The target is the DNA processing protein DprA from Brachybacterium, or possibly one domain of it. Its site for our 65-residue minibinder is a mostly helical surface, with hydrophobic patches set among charged side chains and bordered by loops. All structures and binding effects described here are computed, and none has been measured.

Target sequence: MTDQTLTIHGRQVTARGNLDLLVAPGRVLITGSRASTPYGEAVTTSTTEMLTQRGAILIASTAYGIDGTAVRAARPDRTVLVQAAGLNRPYPRGNAHLAHHVQDQGGLLLTVATDPDAGPTRWDLLDAAALRGAIAHHALFVEGAHRSTAYGASLTCPSVWAVPGPLTSAASAFPLRLLREGAQLWTEDPADADLIATANNTTHPYRGEHSDLLNHRRHAA

Starting binder: MKPLNAETFFSFSREIREAIFEAVFKQLEKPEPPNSIIVKVGDRTLRLKRRTTRYGPYKVEELEE

Here is the predicted structure of the unmutated complex.
């Protein structure tokens, strides 16, 4: 499998796998805490299954917690992993098998790292999170107690959803804050799932000044 | 002001991208976060405004110093 260099929203990335996933509709990021709870994992699994049954494409990383749970629940051939580490060194080690599975089953791996054998830097973690938000039509945040580089996607994604949780749970703090800031409430409503799974650049809630991710010319080089 | 979309975000240097991230997330930890955030990196000063709708990016402008 040959790695390719692409430019997405002005950011140079290395790609491995099925580039057609980047131009498909229904791209949803599902992300959250690396210290997920049983509640967060259950919601992530049911949500990911609900959306992928509708044809959605999962955007994710292989981080522990919510991200890894989403990857396990999704179809590998309809998964785009946006990594901060080199593609020859999937990170973290405990979830490396998820990256290999997506790669081997016809999904897509992207990385912001320039060295294929390097572990991630903090800068790469921030950029990867922002890129996940940038290529998703919708971003869905399940859990988070404290700030995390994964939440950078909330800066770049045109449509942000958050899962409600108990006011008394530290794991619900970031999603609840997002809801106060105007994020959309995720309750597994089938109409919302249909909206997310059929989203494209002309139907997502925000059609901004973004560069179009549908430029296929770069992947042919 | 222009939206802090992906293209605008990645047009900034790595140092400015990190400073934006940290400034936004520090403000979100506050009980009553301000509507406007000032980010200074070297000689550059940026103003970020919070989202004005349920969906849409932050807005950013560079301030003259």
């Amino acid at each position: 499998m040959t790695d390719q260099t692409l430019t997405i929203h002005g950011r140079q990335v290395t790609a491995r796998g099925n580039l057609d996933l980047l131009v498909a509709p229904g791209r949803v990021l599902i992300t959250g805490s690396r210290a997920s709870t049983p509640y967060g994992e259950a919601v992530t699994t049911s949500t990911t299954e609900m959306l992928t049954q509708r044809g959605a494409i999962l955007i994710a990383s292989t981080a522990y917690g919510i991200d890894g749970t989403a990857v396990r629940a999704a179809r590998p051939d309809r998964t785009v992993l946006v990594q901060a580490a080199g593609l020859n060194r999937p990170y973290p080690r405990g979830n490396a098998h998820l990256a290999h599975h997506v790669q081997d089953q016809g999904g897509l791996l992207l990385t912001v790292a320039t060295d294929p054998d390097a572990g991630p830097t903090r800068w790469d973690l921030l950029d990867a999170a922002a890129l996940r938000g940038a290529i998703a039509h919708h971003a869905l945040f399940v859990e988070g107690a404290h700030r995390s580089t994964a939440y950078g996607a909330s800066l770049t994604c045109p449509s942000v959803w958050a899962v409600p949780g108990p006011l008394t749970s530290a794991a619900s703090a970031f999603p609840l804050r997002l809801l106060r800031e105007g994020a959309q409430l995720w309750t597994e409503d089938p109409a919302d799932a249909d909206l997310i799974a059929t989203a494209n650049n002309t139907t997502h809630p925000y059609r901004g000044e973004h560069s179009d991710l549908l430029n296929h010319r770069r992947h042919a080089a | 002001m222009k939206p802090l979309n992906a293209e605008t975000f990645f047009s900034f240097s790595r140092e400015i991208r990190e400073a934006i991230f940290e400034a936004v997330f520090k403000q979100l930890e506050k009980p009553e976060p301000p509507n406007s955030i000032i980010v200074k990196v070297g000689d550059r000063t940026l103003r970020l405004k919070r989202r004005t709708t349920r969906y849409g990016p932050y807005k950013v402008e560079e301030l003259e110093e």

In the starting model, the binder's first helix rests F9 and F10 against target A130. Its second helix runs past target W123, L155, Y151 and F174, while binder R17 and R50 form salt bridges with target D127 and E181. Each mutant is compared with the baseline, the best design so far, and substitutions are always in the binder.

## Mutant 1

We begin with E to R at position 7 and P to V at position 57. Binder E7 grazes target H9 and H210, and binder P57 grazes target L155.

Predicted affinity is essentially unchanged, so the baseline stays. R7 forms a salt bridge with target E209, while V57 has no steady partner. An exposed ion pair may gain little, since water already solvates both charges.

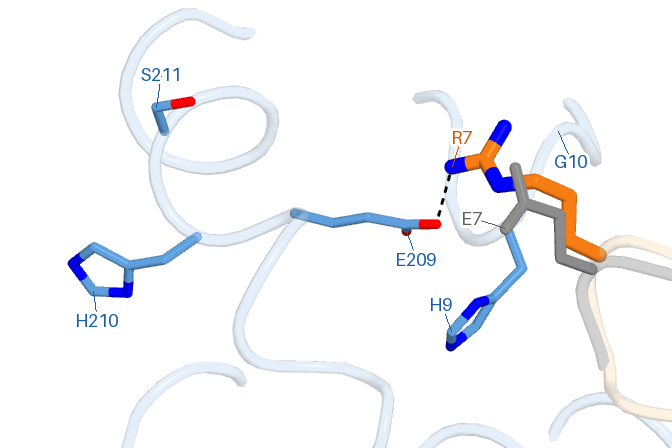
E to R at position 7 near target H9, E209 and H210, with the old side chain gray, the new one orange and target residues blue. In every panel, a dashed line is a polar contact in that particular model; some don't hold up in repeat predictions, and the text doesn't count them.

## Mutant 2

The substitutions are E to D at position 7, R to Y at 17, E to K at 29 and R to M at 54. Binder R17 pairs with target D127; the others make only glancing contacts.

The predicted effect is strongly negative. No reliable binding arrangement emerges, so there are no new contacts to read. Tyrosine cannot replace the R17 salt bridge, which is one possible cause.

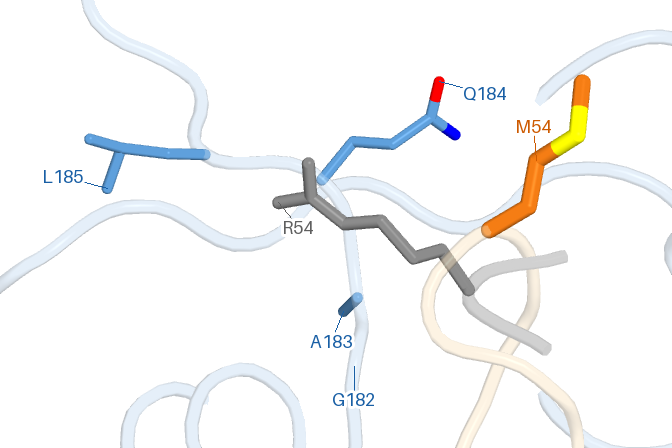
R to M at position 54, beside target G182, A183 and Q184.

## Mutant 3

This mutant has N to D at position 5, V to A at 24 and F to R at 25. Binder N5 brushes target H210, V24 lies on target L155, and F25 contacts target R147, Y151 and F174.

Predicted affinity holds level, and the baseline stays. A24 and R25 both meet target Y151, and D5 has no lasting contact. Despite its packing, F25 appears replaceable.

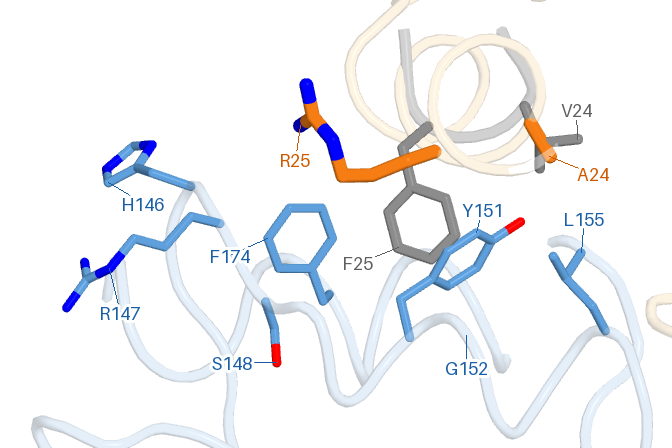
F to R at position 25 and V to A at 24, near target R147, Y151, L155 and F174.

## Mutant 4

Next come E to K at position 18, F to G at 25 and P to K at 57. Binder E18 pairs with target R122 and lies on W123. Binder F25 covers target R147, Y151 and F174, and P57 skims target L155.

Predicted affinity rises, and this becomes the baseline. The binder shifts: K18 keeps target W123, G25 makes little contact, and K57 hydrogen-bonds to the backbone of target S154, L155 and C157. Lysine plausibly suits the free carbonyls at this helix end, and glycine may let the binder resettle, but neither is tested alone.

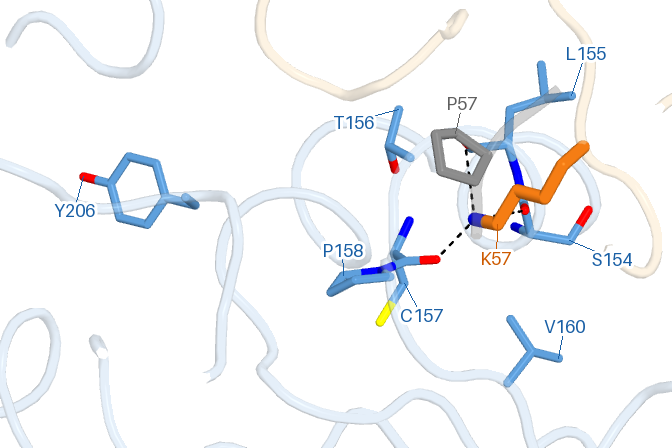
P to K at position 57, beside target S154, L155 and C157.

## Mutant 5

Here we have R to H at position 17, K to D at 30, G to Y at 56 and K to I at 57. Binder R17 pairs with target D127, K30 and K57 make hydrogen bonds involving backbone, and G56 is barely engaged.

Predicted affinity falls sharply. In a shifted pose, Y56 packs against target P158 and its neighbors, but H17 loses the salt bridge and I57 the hydrogen bonds. The added packing probably cannot repay those polar losses.

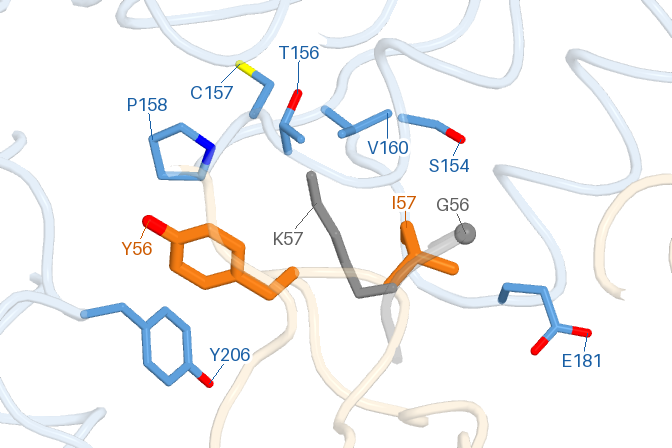
G to Y at position 56 and K to I at 57, with the old binder overlaid on the new pose near target S154, P158 and Y206.

## Mutant 6

Consider G to S at position 25, G to K at 56 and K to L at 57. Both glycines touch the target lightly, while binder K57 bonds to the backbone around target L155.

The predicted effect is negative. S25 rests on target R147, but neither K56 nor L57 holds a contact. A lysine moved one place along apparently cannot do the same job.

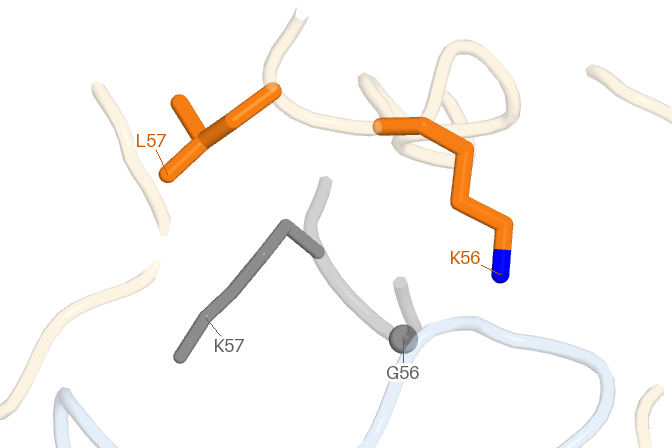
K to L at position 57 and G to K at 56, with the old binder overlaid on the new pose and no target residue near enough to draw.

## Mutant 7

This pair is K to H at position 26 and K to I at 57. Binder K26 brushes target R147, and K57 makes its backbone hydrogen bonds.

Predicted affinity falls. H26 keeps the same faint contact, whereas I57 disengages. Position 57 is the likelier cause, since an aliphatic side chain cannot donate hydrogen bonds.

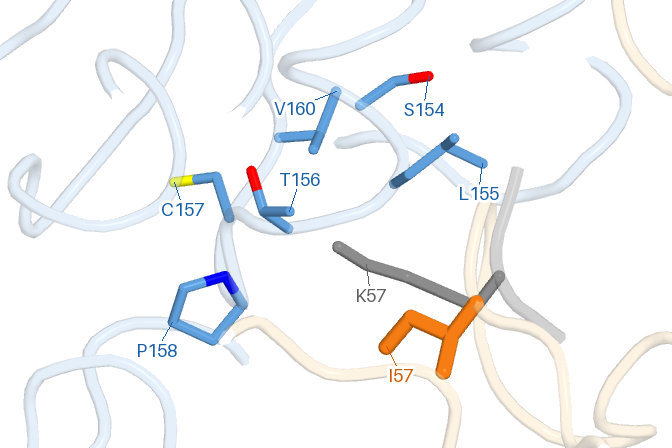
K to I at position 57, near target S154, L155 and C157.

## Mutant 8

The changes are L to T at position 4, F to L at 9, R to L at 14 and K to R at 18. Binder L4 skims target L155, F9 lies on target A130, R14 pairs with target D124, and K18 lies on target W123.

For this set the predicted effect is negative. R18 keeps W123, but T4, L9 and L14 hardly reach the target. The lost aromatic packing and salt bridge could both contribute.

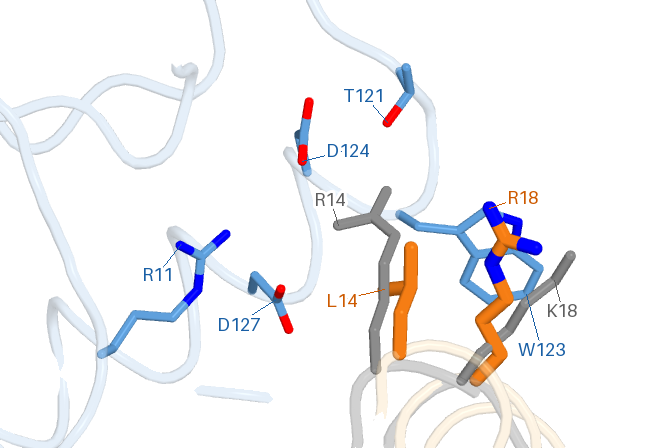
R to L at position 14 and K to R at 18, near target W123, D124 and D127.

## Mutant 9

Now take L to V at position 4, R to H at 14, F to Y at 21 and R to L at 54. Binder L4 and R54 are peripheral, R14 pairs with target D124, and F21 nestles among target W123, L126, D127 and Y151.

There is a large fall in predicted affinity. Y21 adds hydrogen bonds to target L126 and D127, but the pose moves, H14 trades its salt bridge for packing on target W123, and binder L28 leaves target R147. These contacts do not single out a cause.

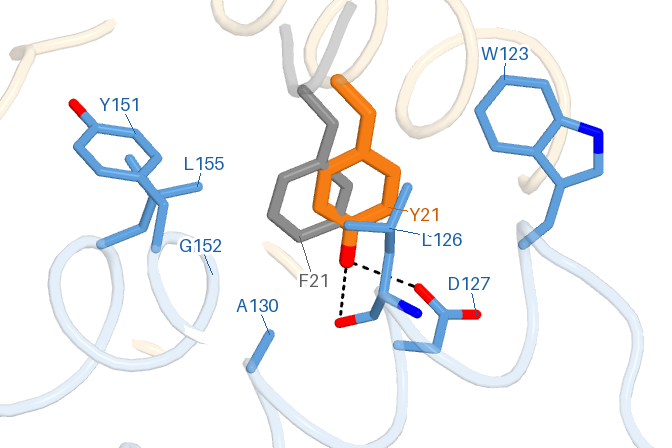
F to Y at position 21, among target W123, L126, D127 and L155.

## Mutant 10

Two loop residues change: T to R at position 53 and G to P at 56. Binder T53 has no steady partner, and G56 grazes target L155 and E181.

The predicted effect is positive, and both substitutions enter the baseline. R53 packs against target G182, while P56 sits lightly by target L155 and P158. Binder Y55 switches its hydrogen bonding to the backbone of target L178. Proline may stiffen the loop while arginine extends its reach.

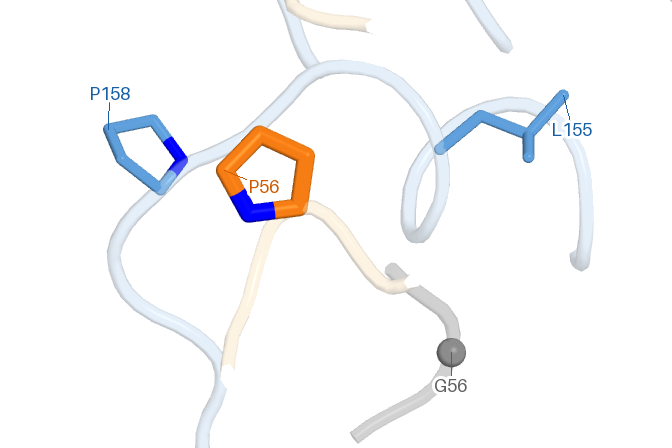
G to P at position 56, with the old binder overlaid on the new pose near target L155 and P158.

## Mutant 11

This mutant carries F to W at position 9, G to F at 25, K to R at 30 and P to K at 56. Binder F9 contacts target A130 and T156, G25 hydrogen-bonds through its backbone to target R147, and K30 and P56 touch lightly.

Predicted affinity falls steeply. W9, F25 and K56 all add packing, but the pose shifts and binder F21 loses contacts with target D127, Y151 and L155. The extra bulk may displace the second helix.

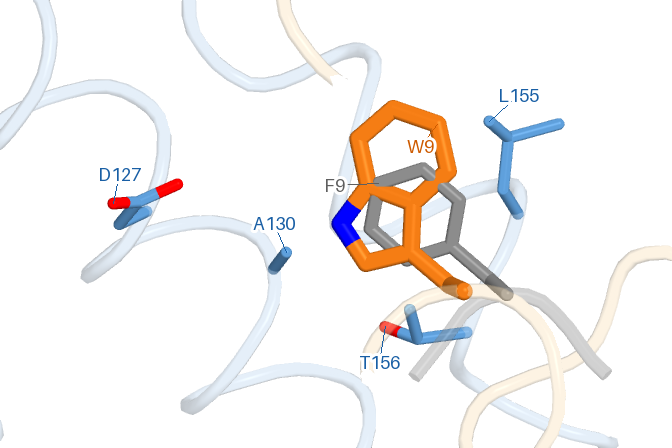
F to W at position 9, near target A130, L155 and T156.

## Mutant 12

We turn to E to P at position 22 and E to D at 29. Binder E22 lies on target W123, and E29 pairs with target R147.

The predicted effect is neutral, leaving the baseline in place. P22 still meets W123 and D29 keeps the salt bridge. Preserved contacts may explain the tolerance, although proline usually strains a helix.

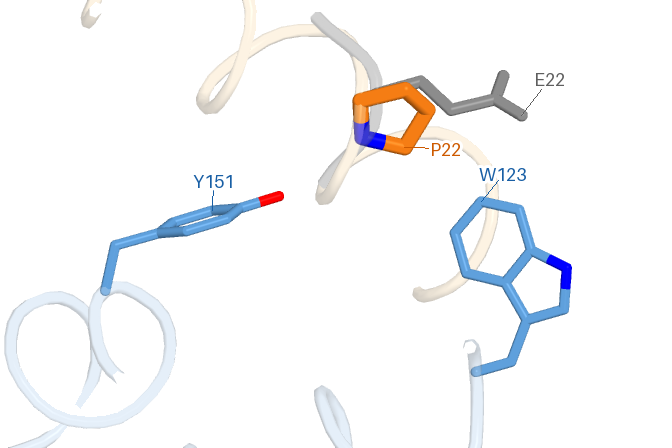
E to P at position 22, near target W123 and Y151.

## Mutant 13

The substitutions are A to L at position 6, E to Y at 7, L to M at 28 and P to E at 56. Binder A6 fits against target H9 and A134, and L28 against target R147, Y151 and F174. Binder E7 and P56 make slight contact.

The predicted effect is severely negative, and the model finds no dependable pose. Crowding at position 6 is conceivable, but there are no contacts to confirm it.

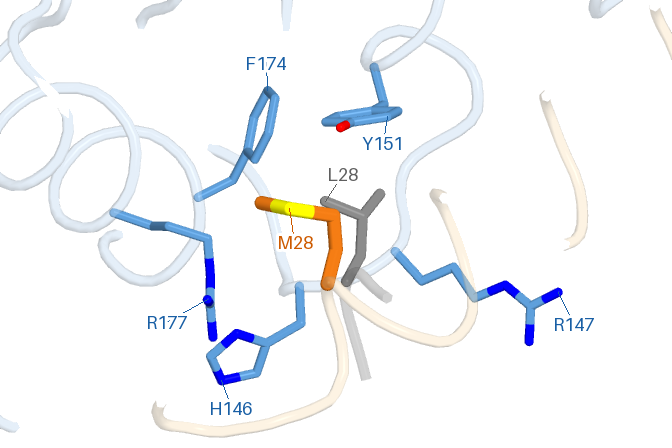
L to M at position 28, near target R147, Y151, F174 and R177.

## Mutant 14

Here the changes are K to L at position 18, E to K at 22 and L to V at 28. Binder K18 and E22 both lie on target W123, while L28 spans target R147, Y151 and F174.

Predicted affinity falls. L18 retains W123, but K22 sits near the like charge of target R122. The shorter V28 loses target R147 and the backbone hydrogen bond to target R177. Repulsion and reduced reach are both plausible causes.

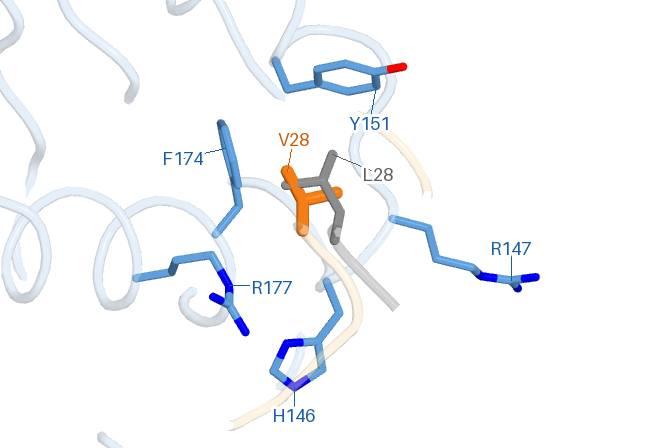
L to V at position 28, near target R147, Y151, F174 and R177.

## Mutant 15

This set is I to M at position 16, F to Y at 21, K to E at 26 and Y to F at 55. Binder I16 has no steady contact, K26 brushes target R147, and F21 sits between target W123 and L155. Binder Y55 packs around target V160 and bonds to the backbone of target L178.

Predicted affinity rises, and all four substitutions are carried forward. Y21 hydrogen-bonds to target D127 and the backbone of L126. F55 gives up its hydrogen bond but adds packing on target P158 and E181, while M16 and E26 make no new contacts. A hydroxyl seems useful at 21 and dispensable at 55. However, Y21 also appears in mutant 9, so it does not guarantee a gain.

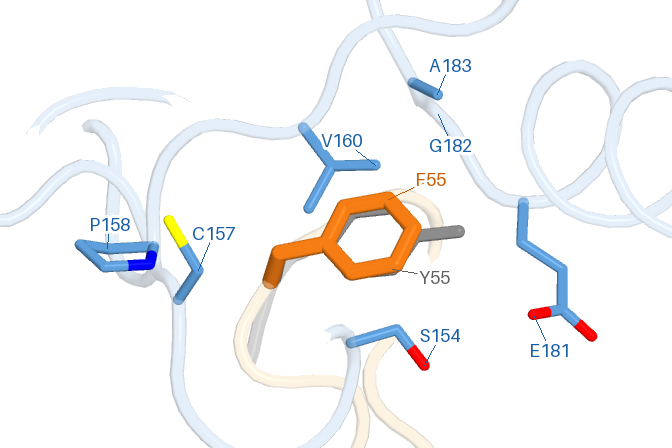
Y to F at position 55, among target P158, V160, E181 and A183.

## Mutant 16

Consider A to L at position 6, F to L at 10, R to F at 14 and K to R at 30. Binder A6 contacts target H9, A134 and T156, and F10 covers target R11, A130 and L131. Binder R14 is loosely engaged, and the K30 backbone bonds to target R177.

Predicted affinity falls a long way. F14 finds target W123 and R30 keeps the bond, but L6 loses target H9 and T156, and L10 retains only target R11. The first helix probably fits less well with these sizes altered.

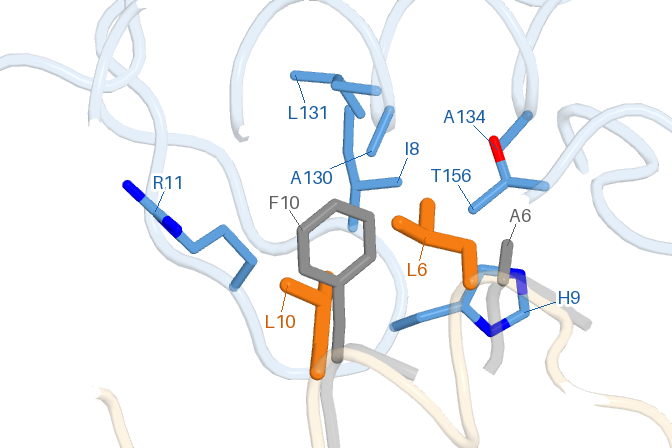
F to L at position 10 and A to L at 6, near target R11, A130, L131 and A134.

## Mutant 17

The loop receives R to K at position 51, R to G at 54 and F to P at 55. Binder R51 pairs with target E209, R54 grazes target E181 and E209, and F55 spans a patch from target P158 to A183.

The predicted effect is negative. K51 loses the salt bridge, G54 stays peripheral, and P55 reaches only target P158, S159 and V160. Proline is probably too small to replace the aromatic ring.

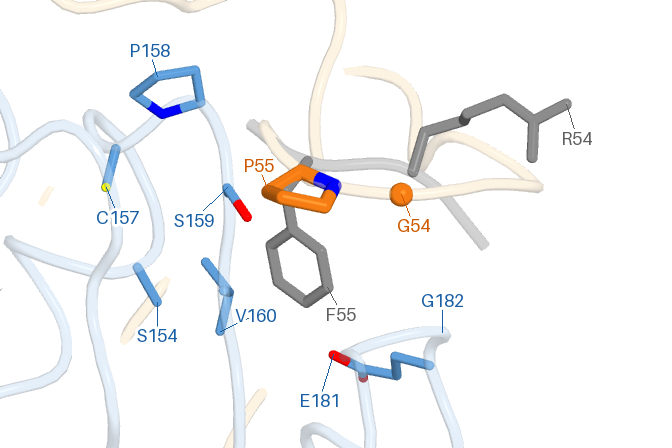
F to P at position 55 and R to G at 54, near target P158, V160 and E181.

## What the target asks of a binder

The best design is mutant 15, which also carries the substitutions of mutants 4 and 10. Its predicted affinity is far above that of the starting binder, and its interface is modelled with confidence.

Final binder: MKPLNAETFFSFSREMRKAIYEAVGEQLEKPEPPNSIIVKVGDRTLRLKRRTRRFPKYKVEELEE

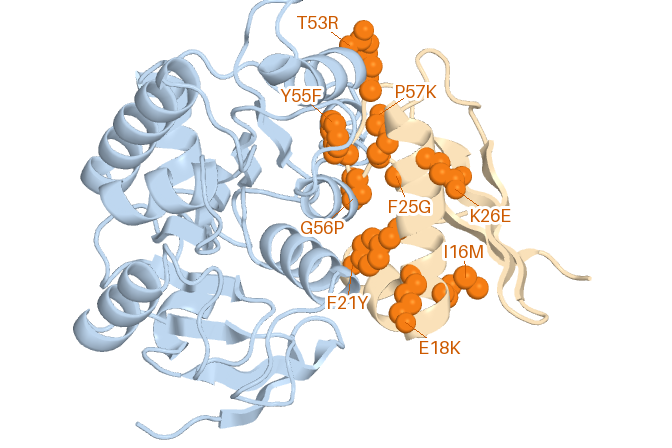
The final complex, with the target pale blue, the binder pale orange and side chains that differ from the start as orange spheres.

Because substitutions come in groups, the preferences at single positions are inferences. In the binder's first helix, the predictions favor a small residue at 6 and phenylalanines at 9 and 10, covering the patch around target A130. In the second, they favor arginine at 17 for target D127, an aromatic ring at 21 beside target L126, and leucine at 28 against target Y151 and F174. Tyrosine at 21 and glycine at 25 suit the final pose.

In the binder's loop, the predictions favor phenylalanine at 55 on the patch around target V160, with arginine at 53 and proline at 56. They also favor lysine at 57, which bonds to the target backbone, at E181 in the final model. Binder R50 and R51 supply salt bridges to target E181 and E209.

The predictions argue against aliphatic residues at 57, bulk at 6, smaller side chains at 9, 10, 28 or 55, removal of the charge at 17, and a positive charge at 22 near target R122. They favor a good overall fit, and extra contacts appear to offer little when they displace the residues that already carry the interface.